# Fitting a nanobody to the loops of a DUF1871 protein

The site on this target, a DUF1871 domain-containing protein from Planococcaceae, posed a mixed chemical problem. Aromatic and aliphatic side chains lay among exposed backbone groups, a serine and a lysine, so a binder had to cover greasy surface while finding partners for the polar atoms in between. The structures and outcomes described here were all computed, and experiments might tell a different story.

Target sequence: MGINEMNLRAGKVMEEWDPFSIGGDKYSEQITGVLAQLQLLNDPSSLAKNIQSIYQIAYGVWIPLEKCVAVSYKLLALKFEAKSII

Starting nanobody, 124 residues: QVQLQESGGGLVQAGGSLKLSCTASGLTLSTNGVGWFRQIARKKREFVASIVGRPGVTNYLDSVKGRFIISRDDAKNTLYLQMNSLKPEDTAVYYCAAQRGAGGLTDEEEYDYWGQGTQVTVSS

Here is the predicted structure of the unmutated complex.
């Protein structure tokens, strides 16, 4: 899977995640931040804490960490698939 | 202890309006997910509306969109549901519900705290 396809699919995962049920188009700024962190981080716990913080800064509420961990695993699976050497 | 107390239900003619209130204690509504659910007789409880964050971001069941308005008074720690253009199919017991934190706001299983419910009856 190419890096451009990985970024597109990761963005779609985050749009569909929609933790507040307000529509994925409401999170474009937060999703940009999450995808930037995905480039830097390989650890699910670290990525999850960053996701939680990004959304808390924007909305003033805390998404339960276990929900952030769940989406972090999905994102990292895409990243590792993109890094695979055939 | 978290407590939610609902008021404002009653009997109203079709096309009429009601405003429901829910006062919370033991939980700050502005930093947690909150919403309204309803139970129509002999059916499962369904999501009606939610509000989260500052400023409050809202979501609605499609069939009430444009007729119902959820709002929150942070100074009074009170949640509201303004129900306009009421229809007989809106007849239900309406529940205020709250979570700690915010996530899955349309899913009743994500809510830990519930009011007792208030009956809304819309006559034709």
């Amino acid at each position: 899977m190419g890096i451009n396809e990985m970024n597109l699919r990761a963005g779609k995962v985050m749009e569909e995640w929609d933790p507040f049920s307000i529509g994925g188009d409401k999170y474009s700024e937060q999703i940009t931040g999450v995808l930037a962190q995905l480039q830097l981080l390989n650890d699910p716990s670290s990525l999850a804490k960053n996701i939680q913080s990004i959304y808390q800064i924007a909305y003033g509420v805390w998404i339960p960490l276990e929900k952030c961990v769940a989406v972090s695993y999905k994102l990292l699976a895409l990243k590792f698939e993109a890094k695979s050497i055939i | 202890q978290v407590q939610l107390q609902e008021s404002g239900g009653g009997l109203v003619q079709a096309g009429g309006s009601l405003k429901l209130s829910c006062t919370a204690s033991g939980l700050t509504l502005s930093t947690n997910g909150v919403g309204w659910f309803r139970q129509i007789a002999r059916k499962k409880r369904e999501f009606v509306a939610s509000i989260v964050g500052r400023p409050g971001v809202t979501n609605y069941l499609d069939s009430v969109k444009g007729r119902f308005i959820i709002s929150r008074d942070d100074a009074k720690n009170t949640l509201y549901l303004q129900m306009n253009s009421l229809k007989p199919e809106d007849t239900a017991v309406y529940y205020c519900a709250a979570q700690r934190g915010a996530g899955g706001l349309t899913d009743e299983e994500e809510y830990d705290y519930w009011g007792q419910g208030t009956q809304v009856t819309v006559s034709s």

Numbering is sequential along each chain and follows no antibody scheme. The nanobody's CDR2 and CDR3 loops met two stretches of the target, Pro19 to Ile22 and Tyr59 to Lys67. Each candidate carried one substitution and was compared with the working design, the best sequence up to that point.

## The surface around target Phe20 and Val61

The first candidate had valine in place of Ala102 in CDR3. The alanine rested against target Phe20 and Val61, and its backbone hydrogen-bonded to that of Trp62. Per the model, valine probably impaired recognition of the target, and the alanine stayed. The variant could not be placed reliably, so I could only infer that a branched side chain was too bulky where the two backbones met.

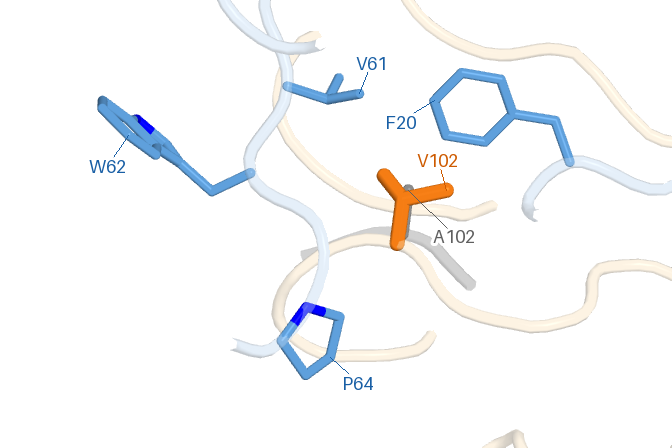
Valine (orange) in place of binder Ala102 (gray), with target Phe20, Val61, Trp62 and Pro64 in blue. Only one of the repeated predictions is pictured each time, with dashes for its possible hydrogen bonds; a bond that most other predictions lack is treated as absent in the text.

Methionine in place of Ala102 put a longer, unbranched chain at the same spot beside target Phe20 and Val61. Benchmarked against the working design, this variant ranked lower for predicted binding. It too lacked a dependable binding mode. Since flexibility did not help, size seemed a likelier obstacle than branching.

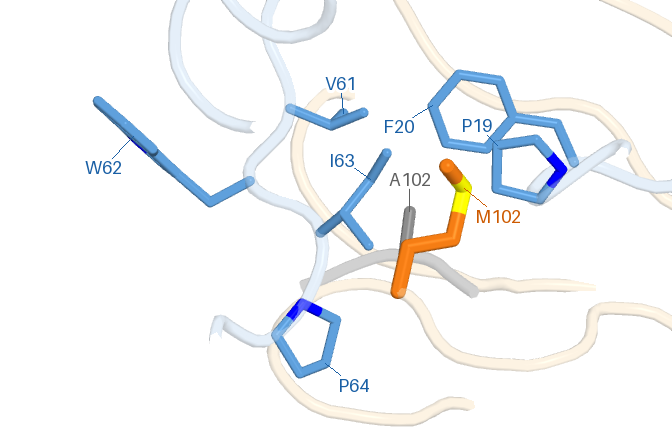
Methionine in place of Ala102, overlaid on the earlier design's pose, with target Pro19, Phe20 and Val61 to Pro64.

In CDR2 came leucine in place of Val52, which touched target Phe20 and Val61 as well. The substitution seemed to help predicted binding and entered the working design. Leucine kept both partners, and binder Leu105 gained a backbone hydrogen bond with target Phe20. The extra reach may have let the loops settle more snugly on this hydrophobic patch.

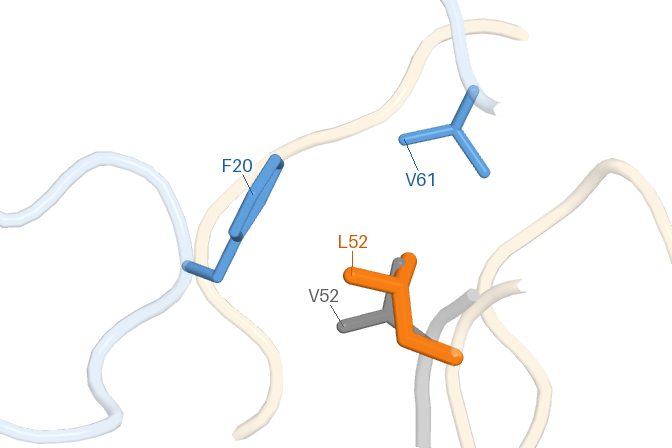
Leucine in place of Val52, with target Phe20 and Val61.

## CDR3 along the target's loops

The next candidate had serine in place of Gly104, whose backbone hydrogen-bonded to that of target Pro19. With serine, the expected result was a large improvement in binding, and it was carried forward. The backbone bond survived, and a new hydrogen bond formed to target Ser21. A small hydroxyl apparently sat at just the right distance to use a polar partner that glycine could not reach.

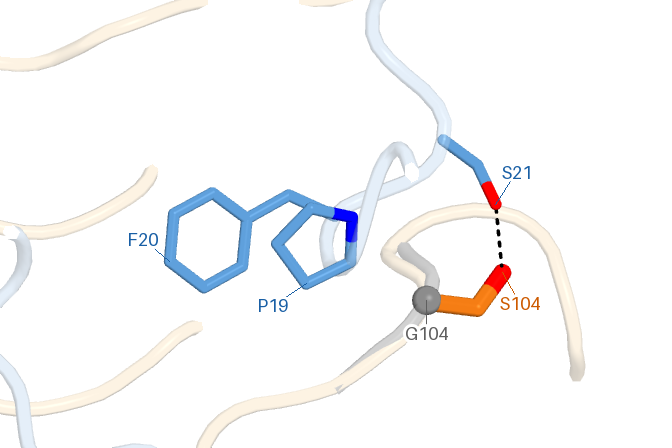
Serine in place of Gly104, with target Pro19, Phe20 and Ser21.

Methionine in place of Ala102 was then tried on this updated background, with the alanine still lying against target Phe20 and Val61 and paired with Trp62. The model indicated that recognition was probably severely impaired, and alanine remained. Once more no trustworthy complex emerged, suggesting that gains elsewhere had made no room here.

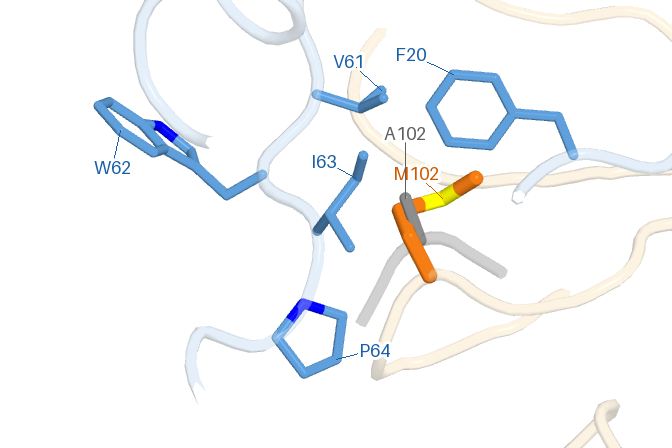
Methionine in place of Ala102, with target Phe20 and Val61 to Pro64.

## CDR1 beside target Val61

Arginine in place of Asn32 altered a binder residue that only grazed target Val61. Set against the working design, the variant ranked higher for predicted binding and was adopted. Arginine made no more than glancing contact itself, but binder Ala102 now also reached target Ile63. An indirect effect on the seating of CDR3 was possible, though the contacts gave no clear explanation.

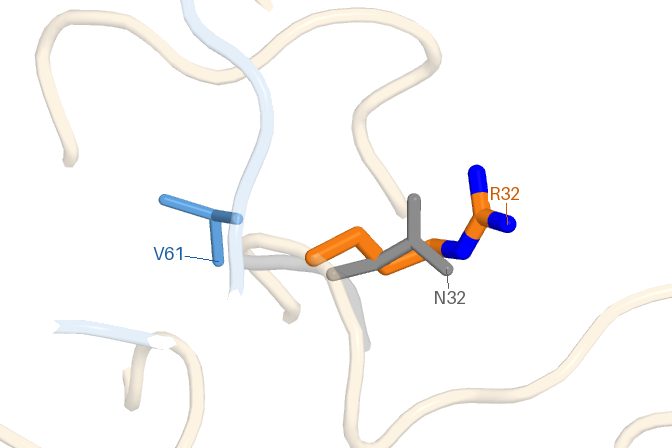
Arginine in place of Asn32, with target Val61.

## The strand from target Pro19 to Ile22

Valine in place of Ser104 changed the binder residue that hydrogen-bonded to target Ser21 and to the backbone of Pro19. This appeared to hurt predicted binding badly, so serine was kept. Valine preserved the backbone bond but had no way to bond with Ser21. Both glycine and valine had now fared far worse than serine, which pointed to the hydroxyl as the valuable feature.

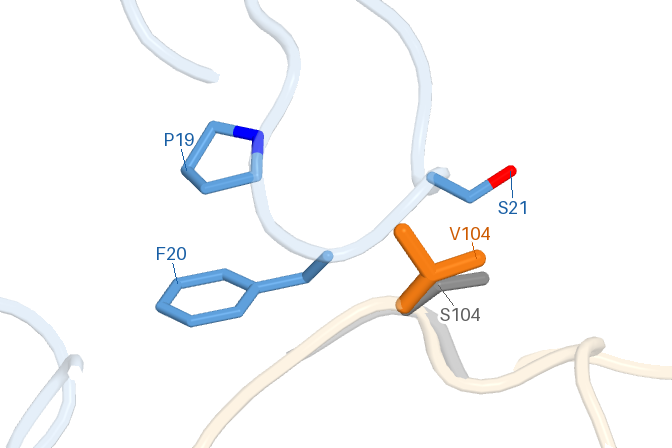
Valine in place of Ser104, with target Pro19, Phe20 and Ser21.

Another candidate had tyrosine in place of Val57, a CDR2 residue nestled against target Ile22 and Tyr59. Taking on tyrosine meant a predicted loss of binding, and the working design stood. The ring still met target Tyr59 but gave up Ile22. Compact valine was presumably better shaped to touch both at once.

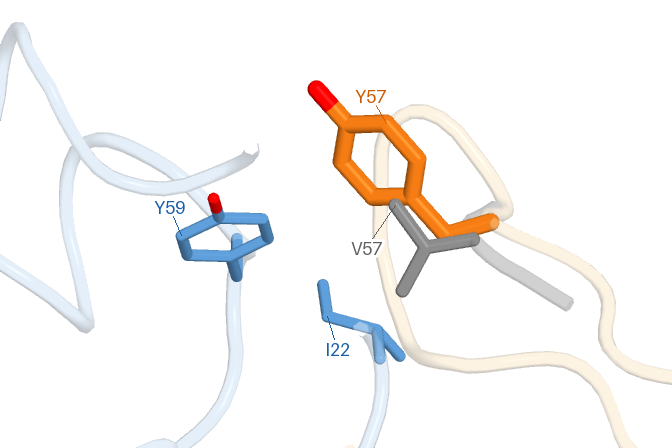
Tyrosine in place of Val57, with target Ile22 and Tyr59.

## CDR2 against target Phe20 and Tyr59

Isoleucine in place of Leu52 changed shape without changing size. By this stage the leucine contacted target Tyr59 as well as Phe20 and Val61. According to the model, isoleucine probably weakened recognition, and it was not adopted. It held Phe20 and Val61 but missed Tyr59, and binder Arg54 lost its backbone hydrogen bond to that tyrosine. Like valine, isoleucine branches close to the backbone, which seemed to suit this patch less well than leucine's more distant fork.

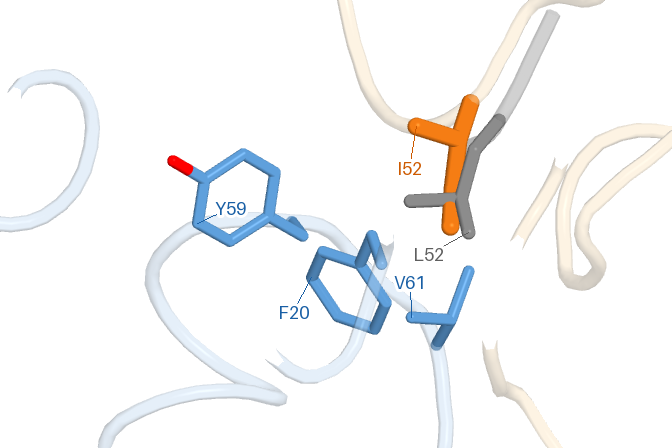
Isoleucine in place of Leu52, with target Phe20, Tyr59 and Val61.

Tryptophan in place of Leu52 offered a broad ring to the same target residues, Phe20, Tyr59 and Val61. Compared with the working design, it ranked far lower for predicted binding, and leucine stayed. The model found no convincing arrangement for the complex. Aromatic neighbours might seem inviting, but the rigid indole was probably too large for the space among them.

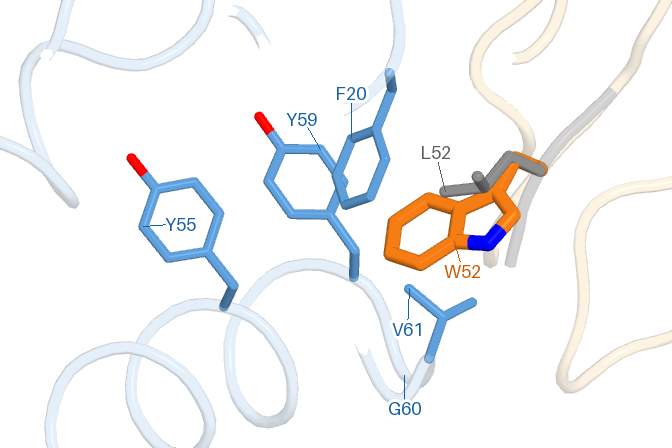
Tryptophan in place of Leu52, overlaid on the earlier design's pose, with target Phe20, Tyr55, Tyr59, Gly60 and Val61.

## CDR3 over target Phe20 and Pro64

Alanine in place of Leu105 shortened a binder residue that both leaned on target Phe20 and hydrogen-bonded to its backbone. In the prediction this seemed to do serious harm, so leucine was retained. The hydrogen bond persisted while the side-chain contact vanished. Backbone pairing apparently could not make up for the lost hydrophobic bulk.

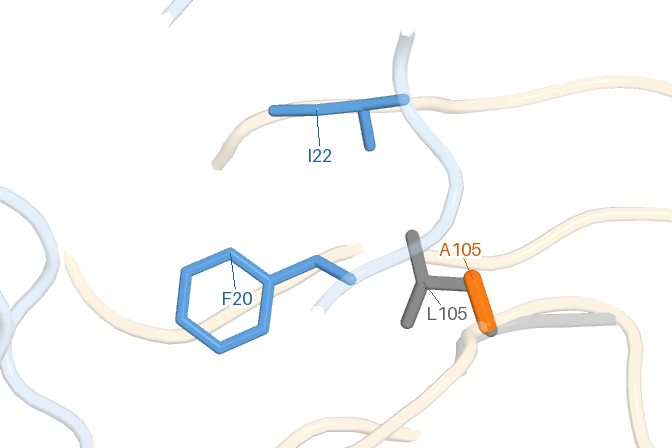
Alanine in place of Leu105, with target Phe20 and Ile22.

Leucine in place of Gly101 added a side chain where the binder merely brushed target Trp62 and Pro64. The expected result was essentially no change in binding, and the working design kept its glycine. Leucine settled against Pro64, but binder Ala102 lost touch with target Ile63. The gain and the loss may simply have cancelled.

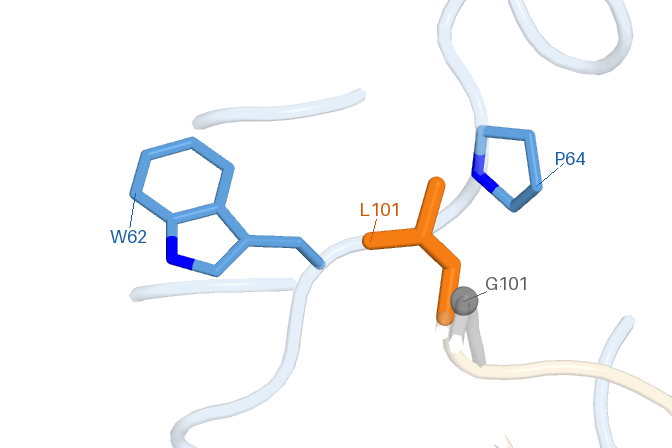
Leucine in place of Gly101, with target Trp62 and Pro64.

## CDR2 across both target stretches

Arginine in place of Leu52 brought a positive charge to the position bordered by target Phe20, Tyr59 and Val61. Per the model, recognition probably suffered greatly, and leucine again remained. No binding geometry could be assigned with confidence. A long, charged side chain would plausibly both crowd this patch and give up water without finding an acidic partner.

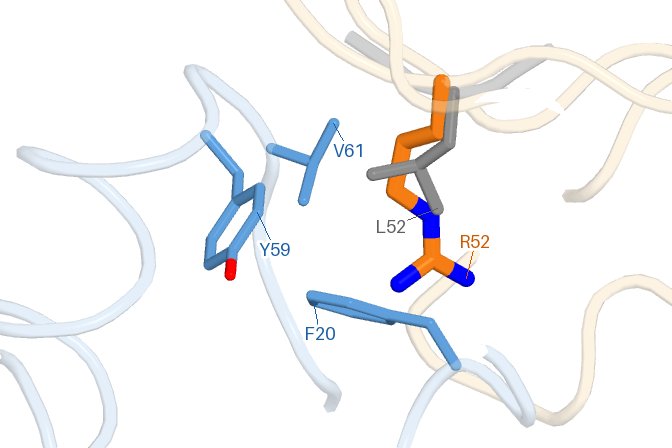
Arginine in place of Leu52, overlaid on the earlier design's pose, with target Phe20, Tyr59 and Val61.

Glutamine in place of the binder's Asn59 lengthened an amide that hydrogen-bonded to the backbone of target Ser21. Beside the working design, it ranked about equally for predicted binding, so asparagine stayed. Glutamine made the same bond, suggesting that either amide would serve. Binder Leu105 also lost its side-chain contact with target Phe20 at no evident cost, so that contact alone might not explain why alanine had fared so poorly at 105.

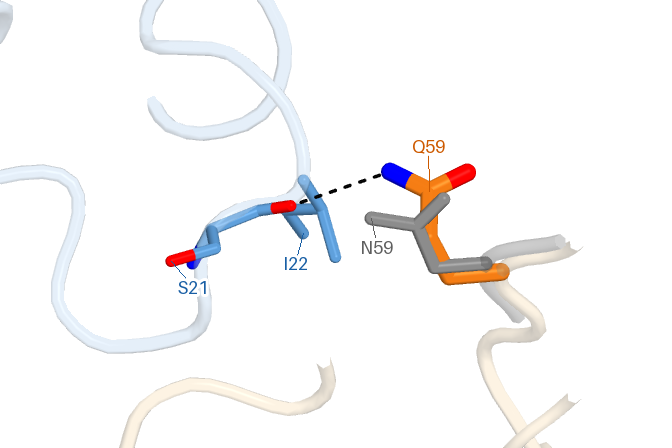
Glutamine in place of binder Asn59, with target Ser21 and Ile22.

## CDR3 near target Lys67

Glutamate in place of Gly103 put an acid where the binder lightly skimmed target Pro19, Phe20 and Lys67. The substitution appeared to hurt predicted binding a great deal and was dropped. Yet glutamate formed a salt bridge with Lys67 and lay against both that residue and Pro64, while binder Ala102 lost target Ile63. These contacts did not account for so large a penalty. Perhaps the loop needed glycine's freedom to bend, or the acid paid heavily for shedding water.

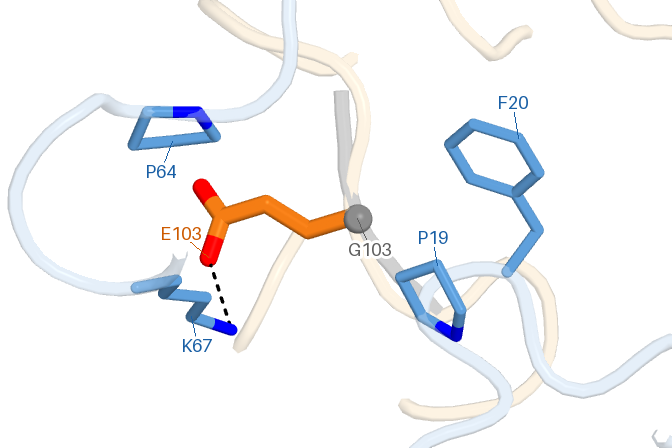
Glutamate in place of Gly103, with target Pro19, Phe20, Pro64 and Lys67.

Arginine in place of Gly103 brought the opposite charge close to target Pro19, Phe20 and Lys67. With arginine, the computed result was a loss of binding, and glycine remained. The side chain reached Pro64 and Lys67, but binder Glu110 lost its salt bridge to that lysine, binder Val57 lost target Ile22, and binder Ala102 lost target Ile63. Charge repulsion may have contributed, but since both charges fared worse, the simpler inference was that a long side chain here disturbed the loop.

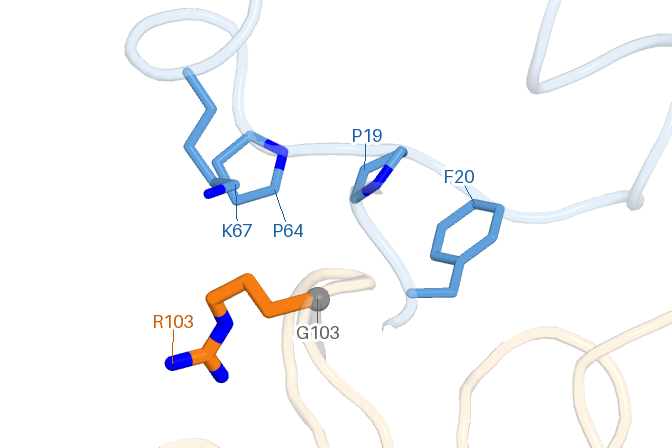
Arginine in place of Gly103, with target Pro19, Phe20, Pro64 and Lys67.

## What the target asked of a binder

The best design overall combined arginine in place of Asn32, leucine in place of Val52 and serine in place of Gly104. It ranked far above the starting nanobody for predicted binding, and its interface was modelled with confidence.

Final sequence: QVQLQESGGGLVQAGGSLKLSCTASGLTLSTRGVGWFRQIARKKREFVASILGRPGVTNYLDSVKGRFIISRDDAKNTLYLQMNSLKPEDTAVYYCAAQRGAGSLTDEEEYDYWGQGTQVTVSS

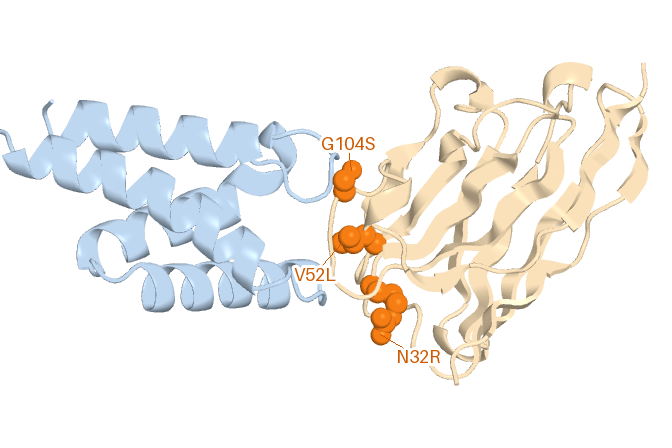
The final complex, with the target in pale blue, the binder in pale orange and the side chains that differ from the start as orange spheres.

The predictions favored closely fitted nonpolar side chains around target Phe20, Ile22, Tyr59 and Val61. On the binder, that meant leucine at 52 and 105, valine at 57 and a small alanine at 102. They also favored a hydroxyl at 104 for target Ser21, and accepted either amide at binder position 59. Backbone hydrogen bonds ran from binder Arg54, Ala102, Ser104 and Leu105 to target Tyr59, Trp62, Pro19 and Phe20, respectively, while binder Glu110 paired with target Lys67. Arginine was preferred at 32 for reasons that remained unclear, and leucine at 101 offered no advantage.

What the predictions disfavored in the binder was extra bulk at 57 or 102, a large ring, a charge or branching near the backbone at 52, loss of the hydroxyl at 104, and trimming of Leu105. Position 103 was best left as glycine, even when a replacement offered a new salt bridge.